Engineer: An arginine on a helix of LiuR, a MerR-family protein and predicted regulator of leucine degradation, sits where both chains of this antibody Fv meet it.

The target is: MPTSRWTISDLAQEFSITPRTIRFYEDQGIVSPAREGRQRVYAARDRARLKLALRGKRLGLQLSDIRALIDMYDGPGTTEPQLRSYLSVLNRHRESLSRQREDIDETLAEIAEQERQCLALLDGR

The starting antibody is: VH: QVQLQQWGAGLLKPSETLSLTCAVYGGSLSNQFWSWIRQPPGKGLEWIGEIINGGFTNYNPSLKSRVTMSVDTSKNQFSLKVSSVTAADTAVYFCARLLDDPGAMAVWGKGTTVTVSS VL: QSVLTQPPSASGTPGQRVSISCSGSSSDIFIGVVWWYQQLPGTAPKLLIFLNNQRPSGVPDRFSGSKSGTSASLAISGLRSEDEADYYCAAFDILSESIVFGTGTKVTVL

The predicted pose of the binder on its target:
């Protein structure tokens, strides 16, 4: 019977994050632990929601997009409008990352040009 | 009502280790964040870090390499060490519970003045 | 390093309203919550506001907090001489996983 219950320390250790970060997600309504005395007790739903939030952060999503992702998984079932909304979120993020990649490529080209100029000066010594 | 009392050496030479202790009265250390904050003379507050029972620590990245915090649950105390001090570490050091939580109001120690001589 | 910027000073006469801004970023104030602390001369700070706009028991309702975008504001209505103090905002920065205090504002009652 996996009536698994987690403390804040259990989740911090599992996901390699600080307990303060877990409290941050609670303040944002992403997790809602029960209380047993002064101790917060996280259920399987809280753990799943935290995992989704951390995935969204790794992908660079904004908090509002992360919340939308979590609500889709936590809702009354996946519908075509929800899936299309999620595809829209993913597409916007891909476009943003593509622009960032273009900027990085441009910077690398500038660095390569400066390196060529520097080497030319060293060679003319 | 929770109260904090803090103590430690107030005068250090460069390269020494700062060591401060904070005792918690009227409450338990369990399941709460316990913080150290410092304030250089005439300047603002700087968060040093925090500890939660069970040994999890979270330190200000700019100080992390020199900071260690610990808890002694048998004495209901938590402690701060800052290694390799310099004049820049001269400040009033506070222990505190910073964040409000149902049943756990913010509380601060009175502060300990630490001076690092030349 | 996250920085929460406050004006160095603010002033008013008794009965006036004084507002203190706190400018942060997308990783702290925008996505998180804001605390405000009062520090009377020679004393430890005292919590005034938590969760952007909530007052602890014992804090008068003339202290109020608000947040918009990457900025937060503390307002003191009906200014009194006892409000002369330093005021600090604070927030959690998700990128550095750190609590950051604002630069501080000295409020003077004229």
């Amino acid at each position: 019977m996996p009536t698994s219950r987690w403390t804040i320390s259990d989740l911090a250790q599992e996901f390699s994050i600080t307990p303060r970060t877990i409290r941050f997600y609670e303040d944002q309504g992403i997790v809602s632990p029960a209380r047993e005395g002064r101790q917060r007790v996280y259920a399987a739903r809280d753990r799943a929601r935290l995992k989704l939030a951390l995935r969204g952060k790794r992908l660079g999503l904004q908090l509002s997009d992360i919340r939308a992702l979590i609500d889709m998984y936590d809702g009354p079932g996946t519908t075509e409008p929800q899936l299309r909304s999620y595809l829209s979120v993913l597409n916007r993020h891909r476009e943003s990352l593509s622009r960032q990649r273009e900027d990085i490529d441009e910077t690398l080209a500038e660095i390569a040009e400066q390196e060529r100029q520097c080497l030319a000066l060293l060679d003319g010594r | 009502q929770v109260q904090l009392q803090q103590w430690g050496a107030g005068l250090l030479k460069p390269s020494e280790t700062l060591s401060l202790t904070c005792a918690v009265y009227g409450g338990s250390l369990s399941n709460q964040f316990w913080s150290w904050i410092r304030q250089p003379p005439g300047k603002g507050l700087e968060w040093i870090g925090e500890i939660i029972n069970g040994g999890f620590t979270n330190y200000n990245p700019s100080l992390k390499s020199r900071v260690t915090m610990s808890v002694d649950t048998s004495k209901n105390q938590f402690s701060l060490k800052v290694s390799s001090v310099t004049a820049a570490d001269t400040a009033v050091y506070f222990c505190a519970r910073l964040l409000d939580d149902p049943g756990a109001m913010a509380v601060w120690g009175k502060g300990t003045t630490v001076t690092v001589s030349s | 390093q996250s920085v929460l910027t406050q004006p160095p000073s603010a002033s008013g006469t008794p009965g006036q309203r004084v507002s203190i801004s706190c400018s942060g970023s997308s990783s702290d104030i925008f996505i998180g919550v804001v605390w405000w602390y009062q520090q009377l001369p020679g004393t430890a700070p005292k919590l005034l506001i938590f969760l952007n706009n909530q007052r602890p028991s014992g804090v008068p309702d003339r202290f109020s907090g608000s947040k918009s975008g990457t900025s937060a504001s503390l307002a003191i209505s009906g200014l009194r001489s006892e409000d002369e103090a330093d005021y600090y905002c604070a927030a959690f920065d998700i990128l550095s996983e750190s609590i950051v205090f604002g630069t501080g504002t000295k409020v003077t009652v004229l």

How do they fit together?

Analyst: That arginine is target R20, numbering sequentially along each chain. It forms a salt bridge with heavy E50 and lies against heavy F33 and light F92. CDR-H2 covers target P19, CDR-H3 reaches target R35 and R40, and the light chain meets the target helix around F24. Every structure and binding effect here is computed, not measured.

Engineer: With the start as the reference, what does heavy L99F do?

Analyst: Computed binding is about level, so the reference stays. In this CDR-H3 position leucine only grazes target R20, and the larger ring does no more. Heavy N31 also loses contact with target R38.

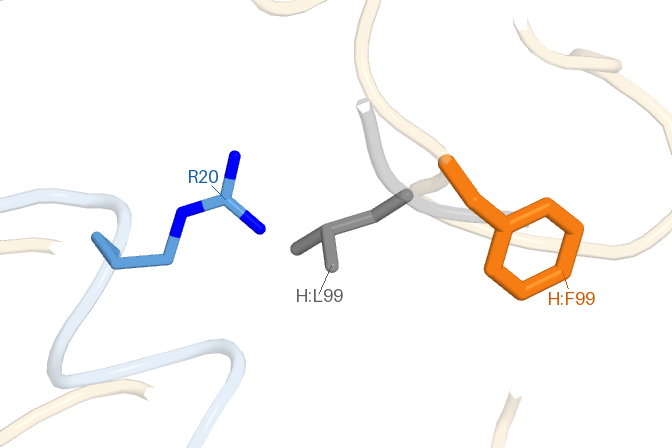
Heavy L99F beside target R20, with the old side chain gray, the new one orange and target residues blue. The close-ups each come from a single predicted structure, whose polar contacts are dashed; the text goes by what most predictions agree on, which may be fewer bonds.

Engineer: What about heavy I52Y?

Analyst: Computed binding goes up, and this mutant becomes the reference. Isoleucine in CDR-H2 rests on target P19; tyrosine keeps that contact and reaches target I8. Covering more nonpolar surface probably explains the gain, which comes although heavy N31 leaves target R38.

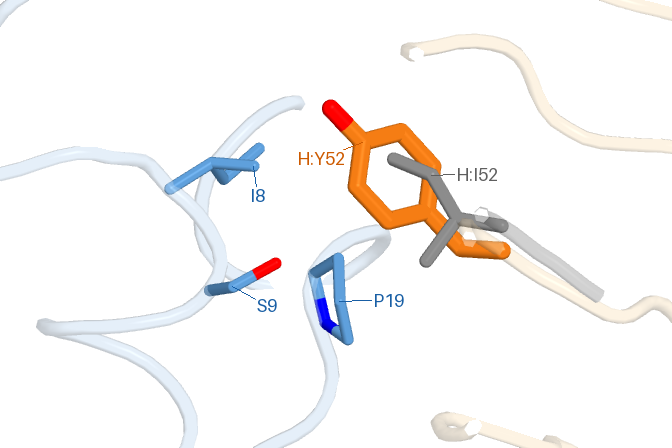
Heavy I52Y with target I8, S9 and P19.

Engineer: And light F92D?

Analyst: It is strongly disfavored by the calculation. The CDR-L3 ring lies across target R20, T21 and F24. Aspartate trades that packing for a salt bridge to R20 and sits near the like charge of target D27, apparently a poor exchange. Light I94 also loses target K57, and heavy R97 comes close to the similarly positive target R38.

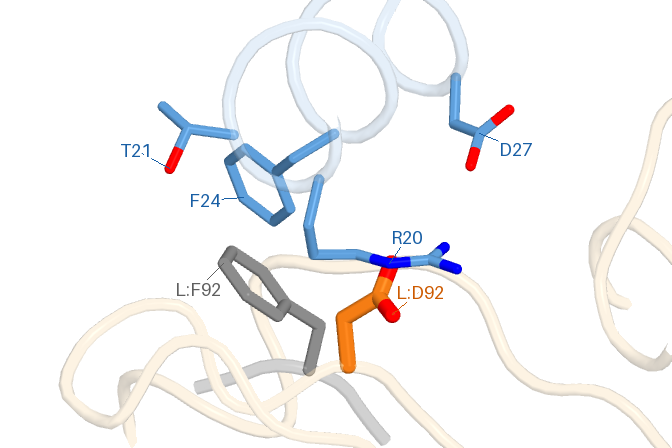
Light F92D with target R20, T21, F24 and D27.

Engineer: How does light G32R fare?

Analyst: It roughly ties by the score, so glycine stays. This CDR-L1 glycine only brushes target F24 and Q28. Arginine settles against target Q28 and L63 but approaches positive target R67. Light I94 gains target Y25 while light I31 loses target F24, so gains and costs may cancel.

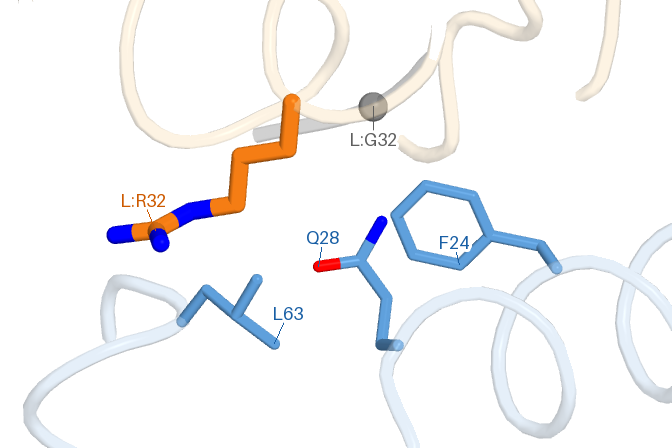
Light G32R with target F24, Q28 and L63.

Engineer: What happens with light F92M and light I99L together?

Analyst: The pair is predicted to weaken binding and is dropped. Methionine keeps target R20 and F24 but loses T21, while leucine, also in CDR-L3, gives up isoleucine's faint touch on R20. A flexible chain may cover this helix less well than a ring, though either mutation could contribute.

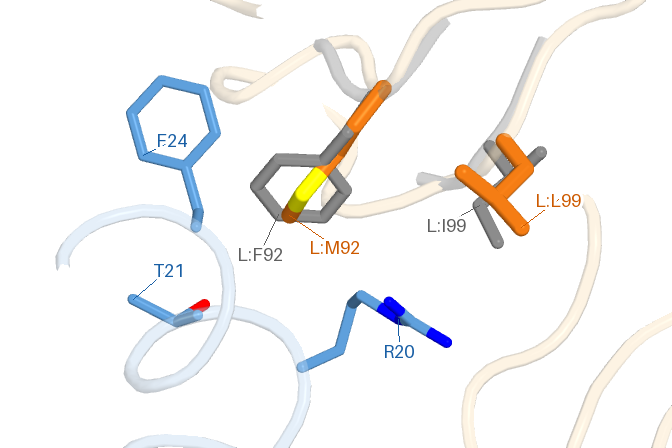
Light F92M and light I99L with target R20, T21 and F24.

Engineer: And heavy Y52E with light I31S?

Analyst: That mutant is inferior by the score. Glutamate abandons the tyrosine's packing on target I8 and P19 and scarcely reaches S9. Serine in CDR-L1 keeps target L63 but loses F24 and the backbone hydrogen bond to Q28. Contacts gained elsewhere, including a hydrogen bond from light E97 to target T18, seem not to compensate. The two mutations' effects cannot be separated.

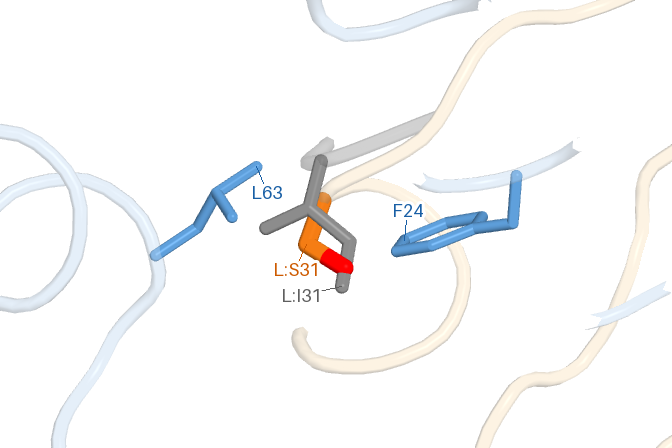
Light I31S with target F24 and L63.

Engineer: What does heavy L99I do?

Analyst: Predicted binding hardly moves, and leucine is retained. Both isomers merely skim target R20, so the branching probably has little to act on.

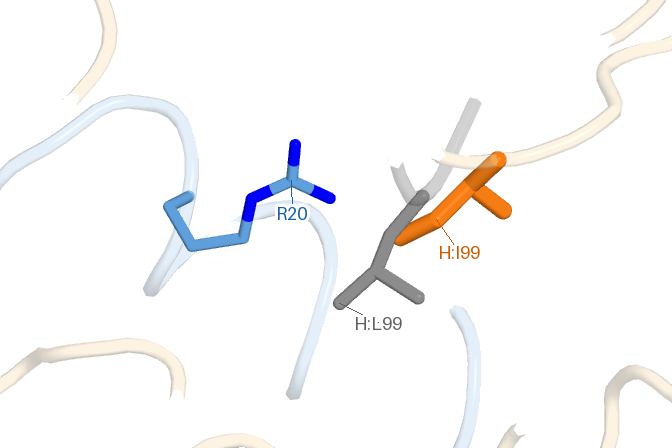
Heavy L99I beside target R20.

Engineer: How about heavy N58W?

Analyst: The calculation has no clear preference, so the reference holds. Asparagine in CDR-H2 touches target T18, and tryptophan extends over P19 and R20 too. However, heavy E50 stops packing against R20, so the ring may partly replace existing contact.

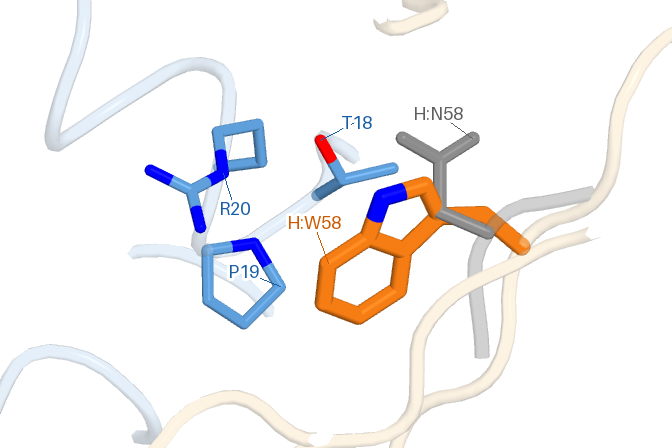
Heavy N58W with target T18, P19 and R20.

Engineer: And heavy Y52F with heavy L99F?

Analyst: This mutant is about as likely to bind, by the model, and neither mutation is kept. Heavy F52 covers target I8 and P19 as tyrosine does, suggesting the ring matters more than the hydroxyl. Heavy F99 remains at the fringe of target R20. A new salt bridge from heavy D100 to target R40 brings no evident benefit.

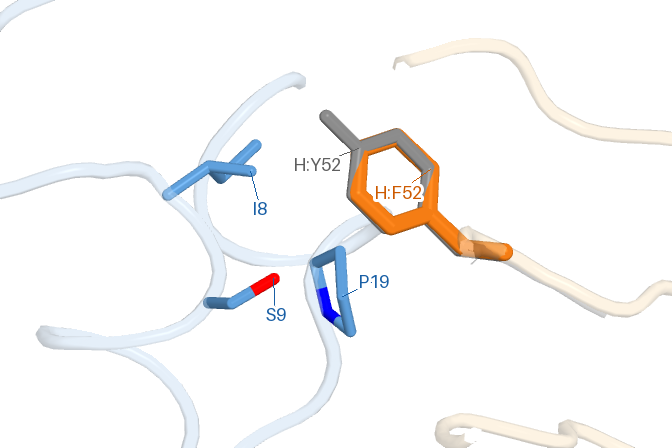
Heavy Y52F with target I8, S9 and P19.

Engineer: What about heavy Y52K with heavy N58R?

Analyst: Computed binding goes down sharply. The old residues cover target I8, P19 and T18, but the mutant cannot be placed reliably, so no new contacts explain the result. Losing the ring and adding positive charges near an arginine-rich site are plausible causes.

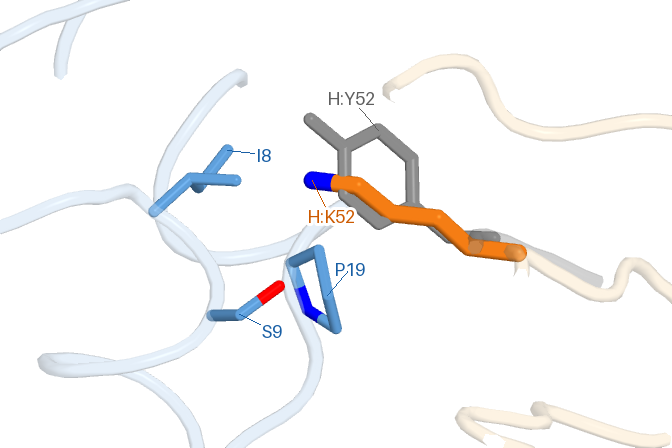
Heavy Y52K, laid onto the reference's pose, with target I8, S9 and P19.

Engineer: How do heavy P102A and light F92R fare together?

Analyst: The mutant is far less likely to bind, by the model, and its position on the target is uncertain. The CDR-H3 proline has no lasting target contact, whereas light F92 covers target R20, T21 and F24. An arginine there might repel R20, but this pair does not isolate that effect.

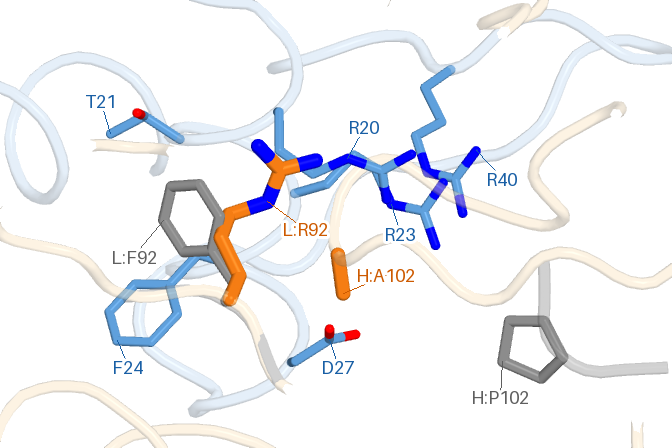
Light F92R and heavy P102A, laid onto the reference's pose, with target R20, T21, R23, F24, D27 and R40.

Engineer: And heavy F56E?

Analyst: It is comparable by the score, and phenylalanine stays. The CDR-H2 ring rests on target S9, A12 and P19. Glutamate keeps P19 and hydrogen-bonds to S9, while heavy N31 regains target R38. A polar contact seems able to stand in for some packing here.

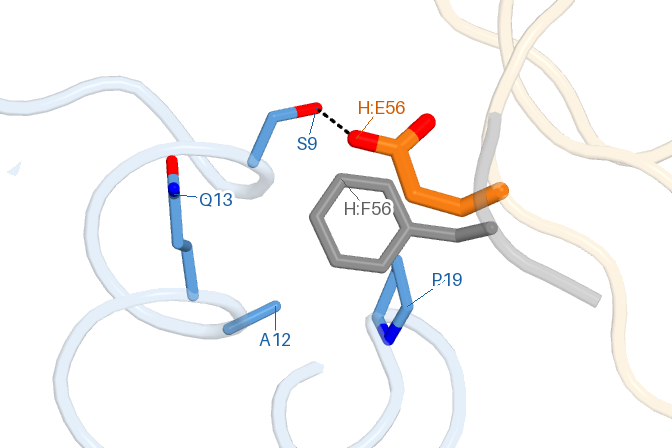
Heavy F56E with target S9, A12, Q13 and P19.

Engineer: What happens with heavy Y52W and light F92L?

Analyst: Together they are predicted to weaken binding greatly. No dependable arrangement emerges, so the fate of the packing around target P19 and F24 is unknown. Tryptophan may be too bulky, or leucine a poor match for a flat ring; staying hydrophobic is apparently not enough.

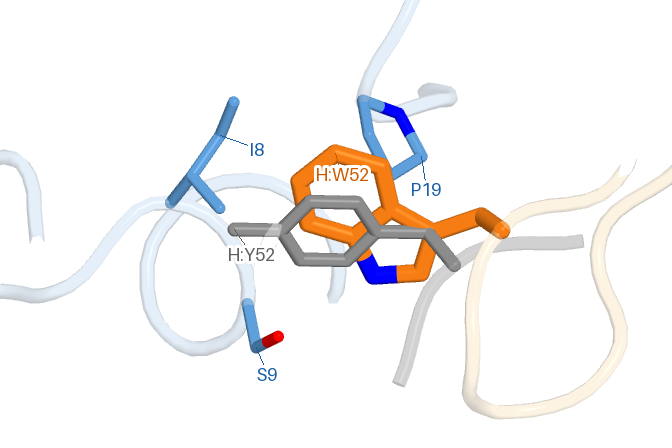
Heavy Y52W, laid onto the reference's pose, with target I8, S9 and P19.

Engineer: What does light I31F do?

Analyst: Computed binding is essentially unchanged, as is the reference. Phenylalanine keeps target L63 and the backbone hydrogen bond to Q28, while exchanging F24 for S64. Light I94 loses target K57. Contact seems to shift without improving.

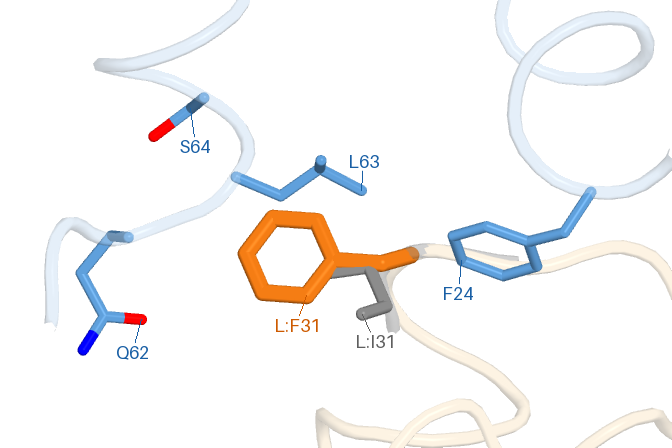
Light I31F with target F24, Q62, L63 and S64.

Engineer: And heavy P102Y with light I31G?

Analyst: The pair is favored by the calculation and becomes the reference. Where proline makes no stable contact, tyrosine lies against target R35 and R40, on the strands. Glycine gives up isoleucine's packing and backbone hydrogen bond, only grazing target Q28 and L63. Light I94 gains target T21, and heavy D101 loses its salt bridge to target R35. Aromatic rings suit arginine's flat, charged end, which may outweigh the losses, but neither mutation appears alone to earn the credit.

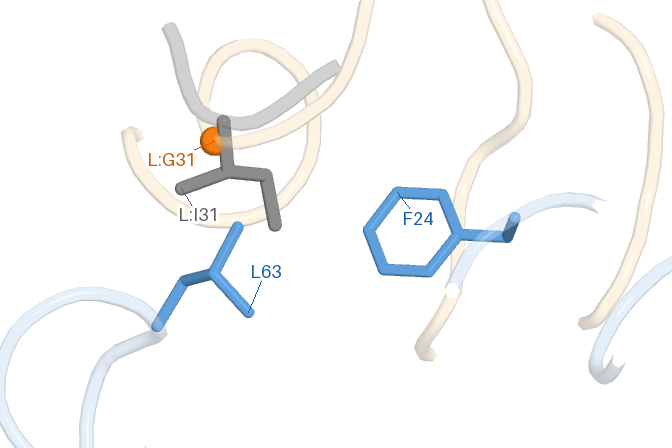
Light I31G with target F24 and L63.

Engineer: Which design comes out best overall?

Analyst: The one carrying heavy I52Y, heavy P102Y and light I31G. It is far superior to the start by the score, and its interface is predicted with moderate confidence.

Its sequence is: VH: QVQLQQWGAGLLKPSETLSLTCAVYGGSLSNQFWSWIRQPPGKGLEWIGEIYNGGFTNYNPSLKSRVTMSVDTSKNQFSLKVSSVTAADTAVYFCARLLDDYGAMAVWGKGTTVTVSS VL: QSVLTQPPSASGTPGQRVSISCSGSSSDIFGGVVWWYQQLPGTAPKLLIFLNNQRPSGVPDRFSGSKSGTSASLAISGLRSEDEADYYCAAFDILSESIVFGTGTKVTVL

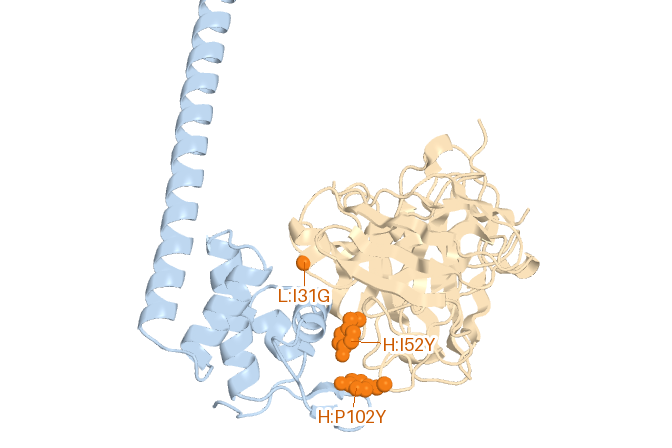
The whole final complex, with the target pale blue, the antibody pale orange and side chains that differ from the start as orange spheres.

Engineer: So what does this target want from a binder?

Analyst: The predictions favor aromatic rings on its helices: tyrosine or phenylalanine at heavy 52 over target I8 and P19, and phenylalanine at light 92 across target R20, T21 and F24. They also favor tyrosine at heavy 102 against target R35 and R40, at least alongside glycine at light 31.

Around these, the modelled interface pairs heavy E50 with target R20 and heavy D101 with target R23 and R40. Heavy F33 and light I94 add packing, and light E97 hydrogen-bonds to target T21, though no mutant tests these supporting positions. Heavy 56, 58 and 99 and light 32 tolerate the single mutations tried without clear gain.

The clearest thing to avoid is aspartate at light 92. More broadly, every mutant that replaces that ring, or puts a charge or tryptophan at heavy 52, is predicted to bind less well, although most of that evidence comes from paired mutations. Even on this arginine-rich surface, the calculation favors well-fitted rings over added charge.